Editing a nanobody against a Geminicoccus VapC toxin

The target is a VapC family toxin from a type II toxin-antitoxin system of Geminicoccus.

Target sequence: MVVDASVAIGAFMPDEPPRARILLSEAAAAGPLYAPAYWSAEVASGFLAAERRLRFTSAHMSAAFASLNELNVNIDMNTPMIAFGPLVHLARQHRLSVYDAGYLELAMRLTVPLLTFDRALARAADAQGVHVPLQ

Starting nanobody, numbered sequentially along the chain: QVQLQESGGGLVQAGGSLRLSCVASGRTAGLGQFVWFRQAPGKERKFVAAIYRRGTLYAESVKGRFTISRDNAKNTVHLQMNSLKPEDTAVYYCHSVETESLEEYWGKGTQVTVSS

Here is the predicted structure of the unmutated complex.
Amino acid sequence: MVVDASVAIGAFMPDEPPRARILLSEAAAAGPLYAPAYWSAEVASGFLAAERRLRFTSAHMSAAFASLNELNVNIDMNTPMIAFGPLVHLARQHRLSVYDAGYLELAMRLTVPLLTFDRALARAADAQGVHVPLQ
Amino acid sequence: QVQLQESGGGLVQAGGSLRLSCVASGRTAGLGQFVWFRQAPGKERKFVAAIYRRGTLYAESVKGRFTISRDNAKNTVHLQMNSLKPEDTAVYYCHSVETESLEEYWGKGTQVTVSS
């Protein structure tokens, strides 16, 4: 299953309901997790933004990084060549950021579901036949 | 350990057609997508078309003229190129990523030349 940054960030927000944590835990139990190479930078950026807004402490961040490492997310290292070809065209077709298109392209290429809270990305995934298991 | 081999390039008059093939050999069961790129002399390599298990993508410049298809039984991808223009002149490369290893593979390319 491909995991976007929004789900990973939400799983560790202490002031949010446990929905993202439950979904991420269930996805990890069901099989391998995948993400594009920039996923880690997006997640770290989201945690840092939350810390700066006093929603997230440095202790929360350390615990979150340890937990994410234990998930053993498989990182796709082929993003640069895919970024200049299919990603730009997929992003244009669905009016997505190139970063969001990267999650969708990876799910299409691996033929696996996509875990996301982003409604625009979920609509694009549905149009491409990629299952989004958020209900 | 995947090898990709393109064929079907050549010289054709503007308005003509060519059909490119890319044959995959080796550990091909995990090839979840194929991409055609092209590179004109002195230019960057550019996206042409991609095929996934469900769906295809096309560069705007080729949409309606080119059709990508795959024959999974033969591990072969085709690019049907109709209404060719001189701007389509390039070396065409086949590309894929093996899903288990996440390793990328490239063919050596096939030359397409469209004369006016």

All structures and binding effects described here are computed, and none has been tested by experiment.

1. With proline in place of Tyr52 and valine in place of Ala59, both in the nanobody's CDR2, predicted affinity decreases from that of the starting design. Tyr52 hydrogen-bonds to the target's Glu105 and packs against Glu105, Met108 and Arg109, whereas Ala59 only grazes target His89. The variant cannot be placed reliably on the toxin. Losing the tyrosine's ring and hydroxyl seems the likelier cause, but the edits are not separated.

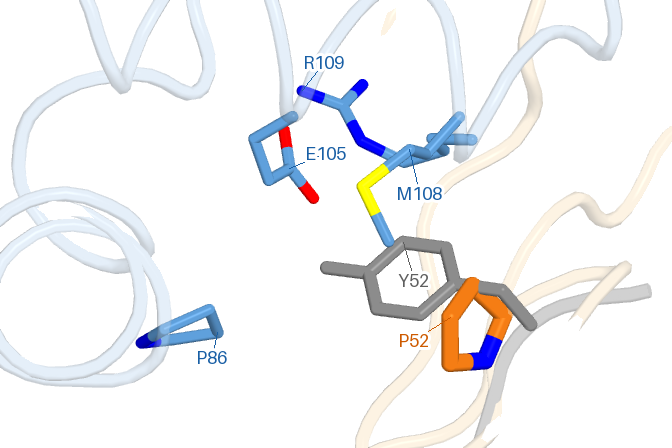
Proline (orange) in place of binder Tyr52 (gray), overlaid on the earlier pose, with target Pro86, Glu105, Met108 and Arg109 in blue. Dashes in these pictures mark polar contacts in a single prediction; the text goes by what most predictions agree on, which may be fewer bonds.

2. Tryptophan in place of Tyr58, in CDR2, leaves predicted affinity about the same. The tyrosine just brushes the target's His89, and the tryptophan forms a backbone hydrogen bond to it. Such a bond need not involve the larger ring, which appears to add little. The starting design is kept.

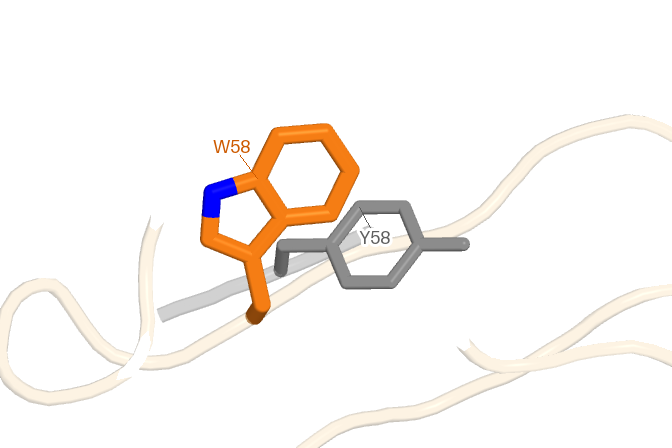
Tryptophan in place of binder Tyr58, with no target residue near enough to be drawn.

3. Leucine in place of Tyr52 underperforms in silico and is dropped. No dependable binding mode emerges, and here the loss belongs to position 52 alone. Leucine is hydrophobic, but it has neither a hydroxyl for the target's Glu105 nor a flat ring to lay against Met108 and Arg109, which suggests that nonpolar bulk is not enough.

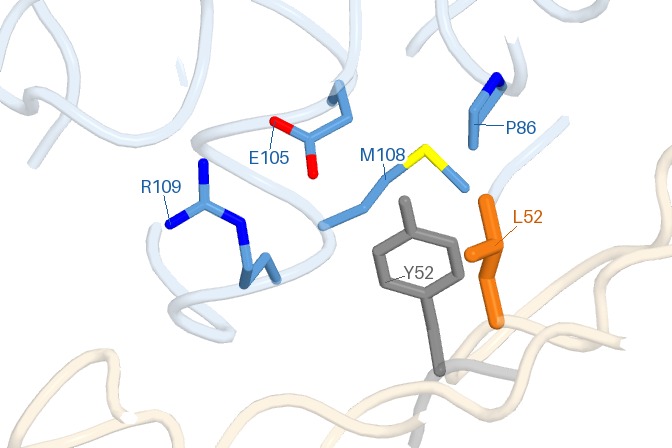
Leucine in place of binder Tyr52, beside target Pro86, Glu105, Met108 and Arg109.

4. Aspartate in place of Tyr52, together with tryptophan in place of Tyr58, is predicted to destabilize the complex. The variant's placement is uncertain, and it is set aside. Since the tryptophan is neutral alone, suspicion falls on the aspartate, which would remove the aromatic packing and bring a negative charge near the target's Glu105.

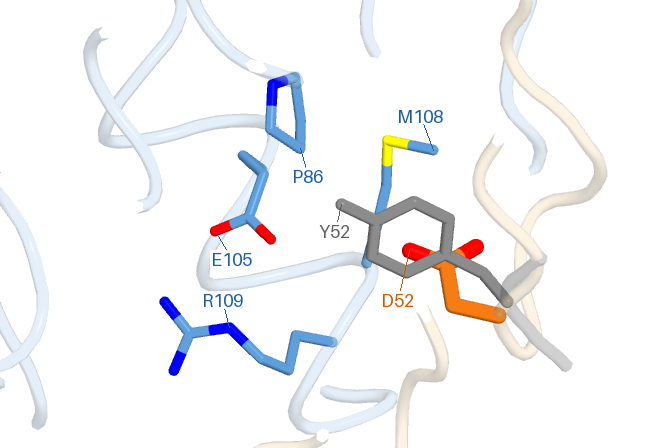
Aspartate in place of binder Tyr52, overlaid on the earlier pose, with target Glu105, Met108 and Arg109.

5. Serine in place of Tyr52 and glycine in place of CDR3's Leu102 are expected to reduce affinity. In the starting design, Leu102 rests on the target's Asp76 and makes a backbone hydrogen bond to Asn78. Both edits strip away packing surface, and glycine may also loosen the loop, but the modeled complex is too uncertain to show what remains. Neither is kept.

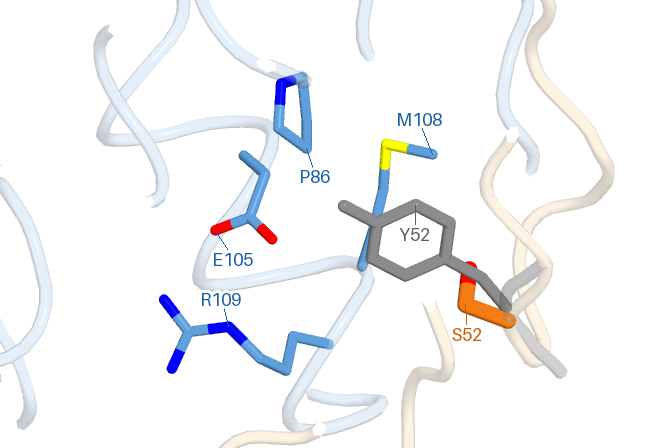
Serine in place of binder Tyr52, overlaid on the earlier pose, with target Glu105, Met108 and Arg109.

6. A variant with tryptophan in place of Tyr52 and alanine in place of CDR3's Val97 underperforms in silico. It has no well-defined docking and is discarded. Val97 originally sits against the target's Asn78 and Arg109, which alanine may be too short to reach. Tryptophan is aromatic but has a different shape and hydrogen-bonding geometry from tyrosine, so either edit could be responsible.

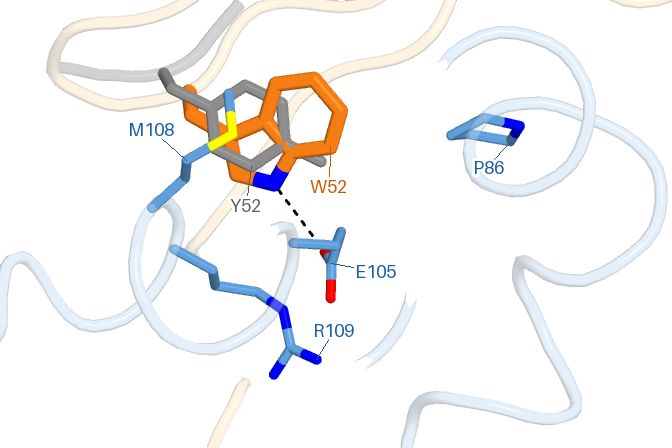
Tryptophan in place of binder Tyr52, near target Pro86, Glu105, Met108 and Arg109.

7. Isoleucine in place of Gly32, in CDR1, lowers predicted affinity and is not retained. The glycine makes only glancing contact with the target's Arg109, and the variant has no trustworthy placement, so contacts do not explain the result. A branched side chain may not fit here, or the loop may need glycine's backbone freedom.

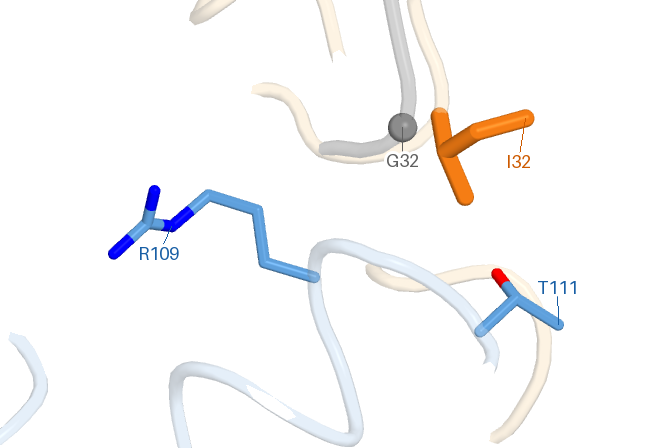
Isoleucine in place of binder Gly32, with target Arg109 and Thr111.

8. Alanine in place of Gly32 and asparagine in place of Gln33 are together predicted to destabilize the complex. Gln33 lies against the target's Arg109, and asparagine, a methylene shorter, might fall out of reach. Alternatively, even a methyl group may be unwelcome at position 32. With the binding geometry unresolved, both readings stay open, and CDR1 remains as it was.

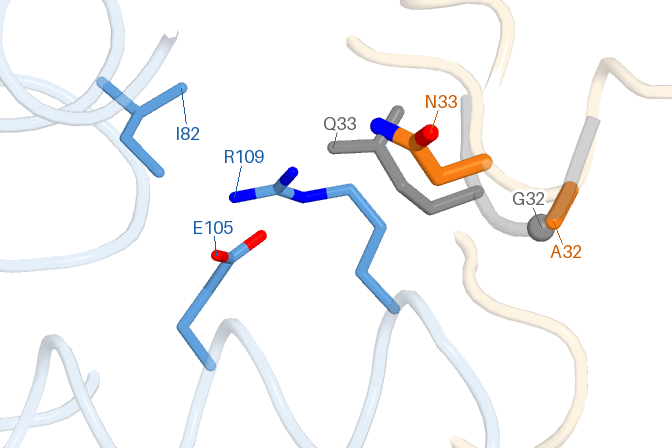
Alanine and asparagine in place of binder Gly32 and Gln33, with target Ile82, Glu105 and Arg109.

9. With asparagine in place of CDR1's Val35 and arginine in place of Tyr52, predicted affinity decreases. Val35 packs against the target's Pro86, a nonpolar ring poorly suited to an amide, while the arginine would put positive charge near target Arg109. Both explanations are inferences, as the variant yields no convincing complex. The starting design stands.

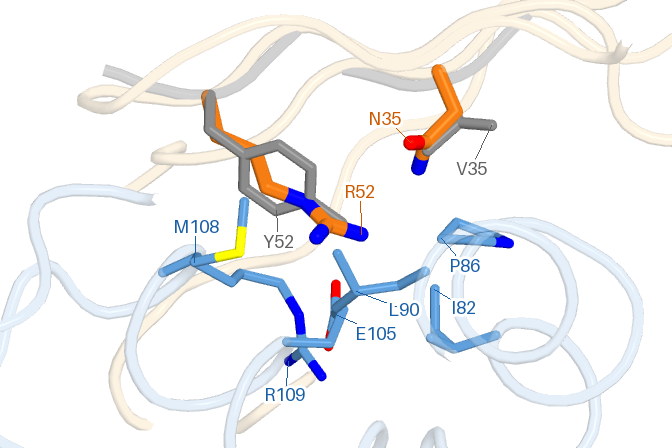
Asparagine and arginine in place of binder Val35 and Tyr52, overlaid on the earlier pose, with target Pro86, Glu105 and Arg109.

10. Serine in place of CDR2's Arg53, combined with tyrosine in place of Leu102, is expected to reduce affinity. Arg53 leans on the target's Thr111, and Leu102 on Asp76. Serine may give up the former contact, or tyrosine may sit badly at the latter, but the variant cannot be positioned well enough to tell. Both edits are dropped.

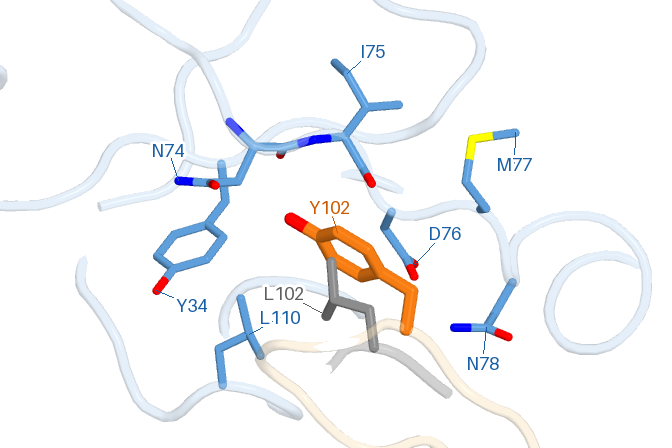
Tyrosine in place of binder Leu102, overlaid on the earlier pose, with target Tyr34, Asp76, Asn78 and Leu110.

11. Tyrosine in place of His95, in CDR3, outperforms the starting design in silico. The histidine has no consistent partner, whereas the tyrosine hydrogen-bonds to the target's Thr79 and packs against Met81 and Ile82, so its longer reach probably fills unused space. Nearby, binder Phe37 gains contact with Met81 and binder Thr99 with Arg109. The binder's Val97 moves from Asn78 and Arg109 to Ile82, and its Leu102 loses the backbone bond to Asn78. This becomes the best design so far.

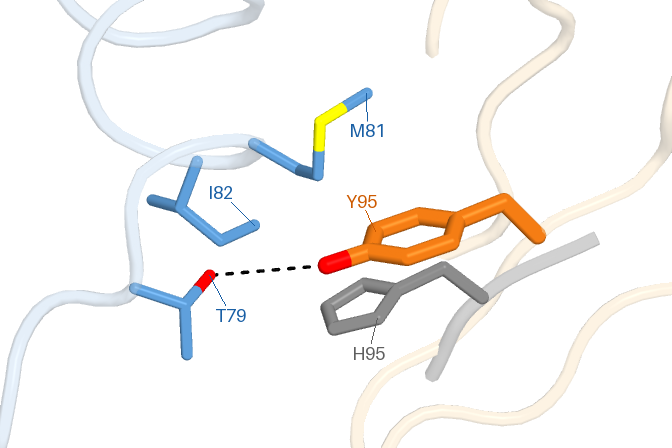
Tyrosine in place of binder His95, with target Thr79, Met81 and Ile82.

12. Phenylalanine in place of Glu104, in CDR3, makes no appreciable difference to predicted affinity. The glutamate skims the target's Thr79 and Met81, and the new ring settles onto Met81. Binder Arg53 and Tyr95 gain hydrogen bonds to Thr111 and Asn78, respectively, and binder Val97 trades Ile82 for Arg109. However, Phe37 and Thr99 lose their recently gained contacts. Gains and losses seem to cancel, and Glu104 stays.

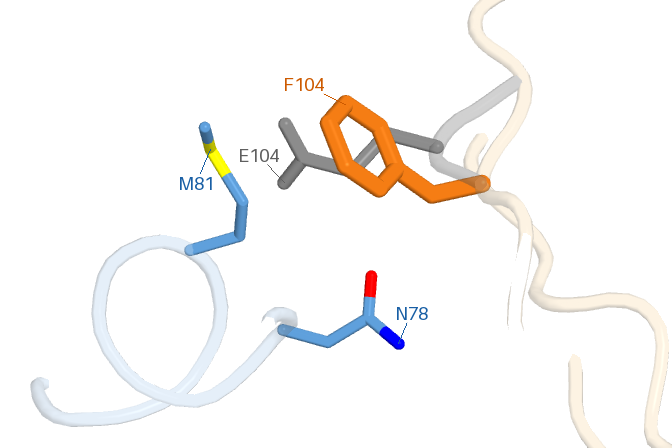
Phenylalanine in place of binder Glu104, with the old binder overlaid on the new pose beside target Asn78 and Met81.

13. With arginine in place of Tyr52 as the only edit, predicted affinity decreases sharply relative to the best design so far. No credible binding mode remains, even with Tyr95 present. Arginine could in principle pair with the target's Glu105, but that apparently cannot replace the tyrosine's fit, and repulsion from target Arg109 may add to the cost. Tyr52 is retained.

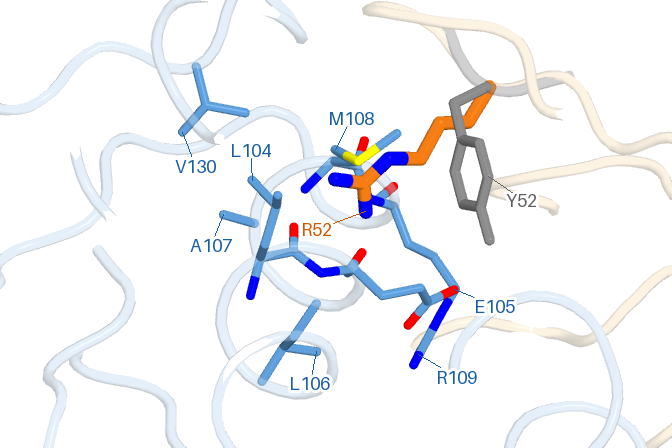
Arginine in place of binder Tyr52, overlaid on the earlier pose, with target residues including Glu105, Met108 and Arg109.

14. Asparagine in place of Tyr58 and proline in place of CDR3's Thr99 are expected to enhance affinity. Their own contacts do not show why: position 58 still only brushes the target's His89, and proline exchanges threonine's packing on Arg109 and Leu110 for a light touch on Tyr34 and Leu110. Elsewhere, binder Gln33 gains a hydrogen bond to Glu105, and binder Val97 returns from Ile82 to Asn78 and Arg109. Proline may stiffen the loop helpfully, though neither edit is tested alone. Both are carried forward.

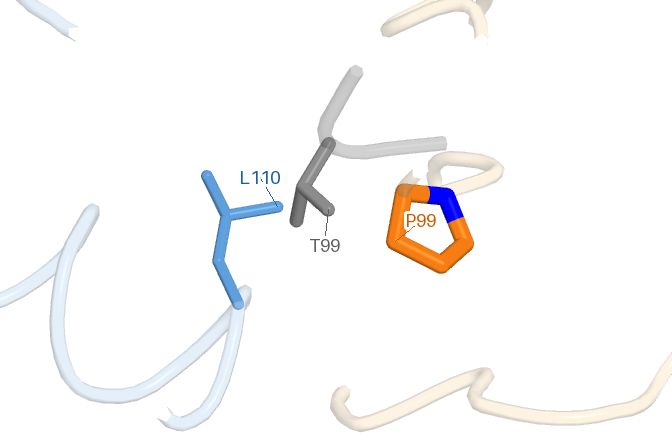
Proline in place of binder Thr99, with the old binder overlaid on the new pose beside target Leu110.

15. Phenylalanine in place of Leu102 and serine in place of Glu104 are predicted to stabilize the complex. By now Leu102 contacts the target's Tyr34, Asn74, Asp76 and Leu110 and has regained its backbone bond to Asn78. Phenylalanine keeps all of this and also reaches the hydrophobic Ile75 and Leu106. Serine retains glutamate's faint contact with Asn78 but not with Met81, and binder Val97 loses Arg109. Fuller packing by the ring is a plausible explanation, although removing the charge could contribute. The pair joins the best design so far.

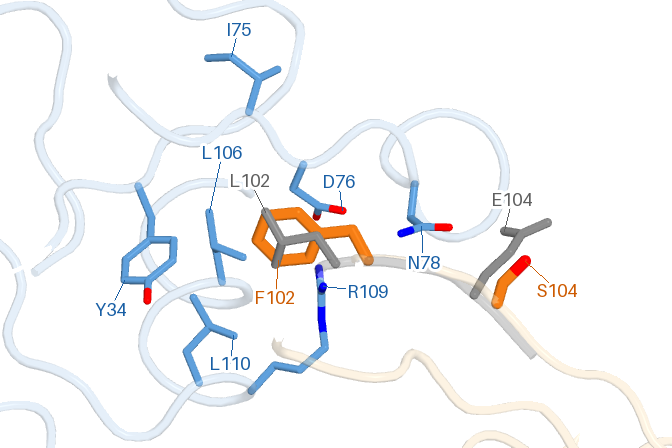
Phenylalanine and serine in place of binder Leu102 and Glu104, with target Tyr34, Ile75, Asp76, Asn78, Leu106 and Leu110.

16. A variant with methionine in place of Tyr95 and phenylalanine in place of Pro99 underperforms in silico. Methionine preserves the packing on the target's Met81, which binder Ser104 now also meets, and Phe99 engages target Leu110 more fully than proline does. Against that, binder Phe37 loses Met81 and binder Phe102 loses Leu106. The edits may unsettle neighboring packing, though their shares are unknown, and neither is kept.

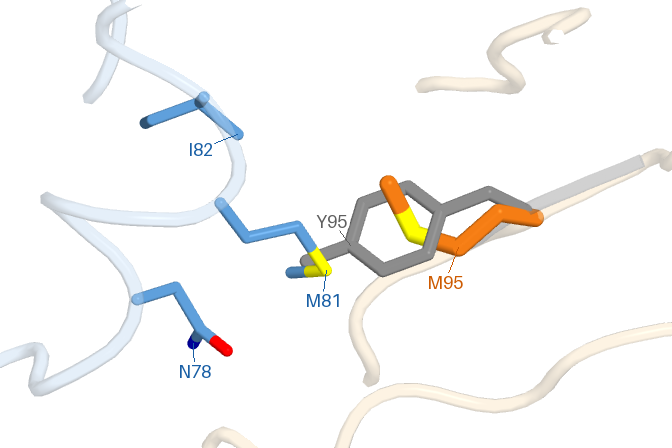
Methionine in place of binder Tyr95, with target Asn78, Met81 and Ile82.

The best design overall is variant 15, carrying Asn58, Tyr95, Pro99, Phe102 and Ser104. It far outperforms the starting nanobody in silico, with moderate confidence in the modeled interface.

Final sequence: QVQLQESGGGLVQAGGSLRLSCVASGRTAGLGQFVWFRQAPGKERKFVAAIYRRGTLNAESVKGRFTISRDNAKNTVHLQMNSLKPEDTAVYYCYSVEPESFESYWGKGTQVTVSS

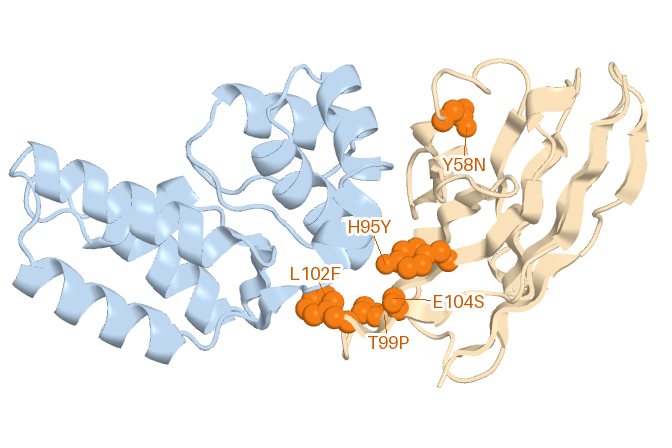
The final complex, with the target pale blue, the binder pale orange and side chains that differ from the start as orange spheres.

The predictions favor a binder that lays aromatic side chains against this toxin's helices and adjoining strands. At binder position 52 they favor tyrosine, whose ring and hydroxyl suit the target's Glu105, Met108 and Arg109, supported by binder Gln33 and, at target Thr111, by binder Arg53. Tyrosine at position 95 is the only improvement traced to a single edit. Its lasting contact is with target Met81, which the framework's Phe37 and Trp106 also cover. Phenylalanine at 102, introduced with serine at 104, extends to the target's Ile75 and Leu106. Binder Val97 rests on Asn78, while Phe47 and Leu57, never varied, supply nonpolar packing around target Pro86. Asn58 and Pro99 are favored as a pair despite little direct contact.

The models argue against replacing Tyr52, most clearly with leucine or arginine, against bulk at Gly32, and against pairing methionine at 95 with phenylalanine at 99. Larger aromatics at positions 58 and 104 add contacts without raising predicted affinity, so a new contact is best judged alongside what happens across the rest of the interface.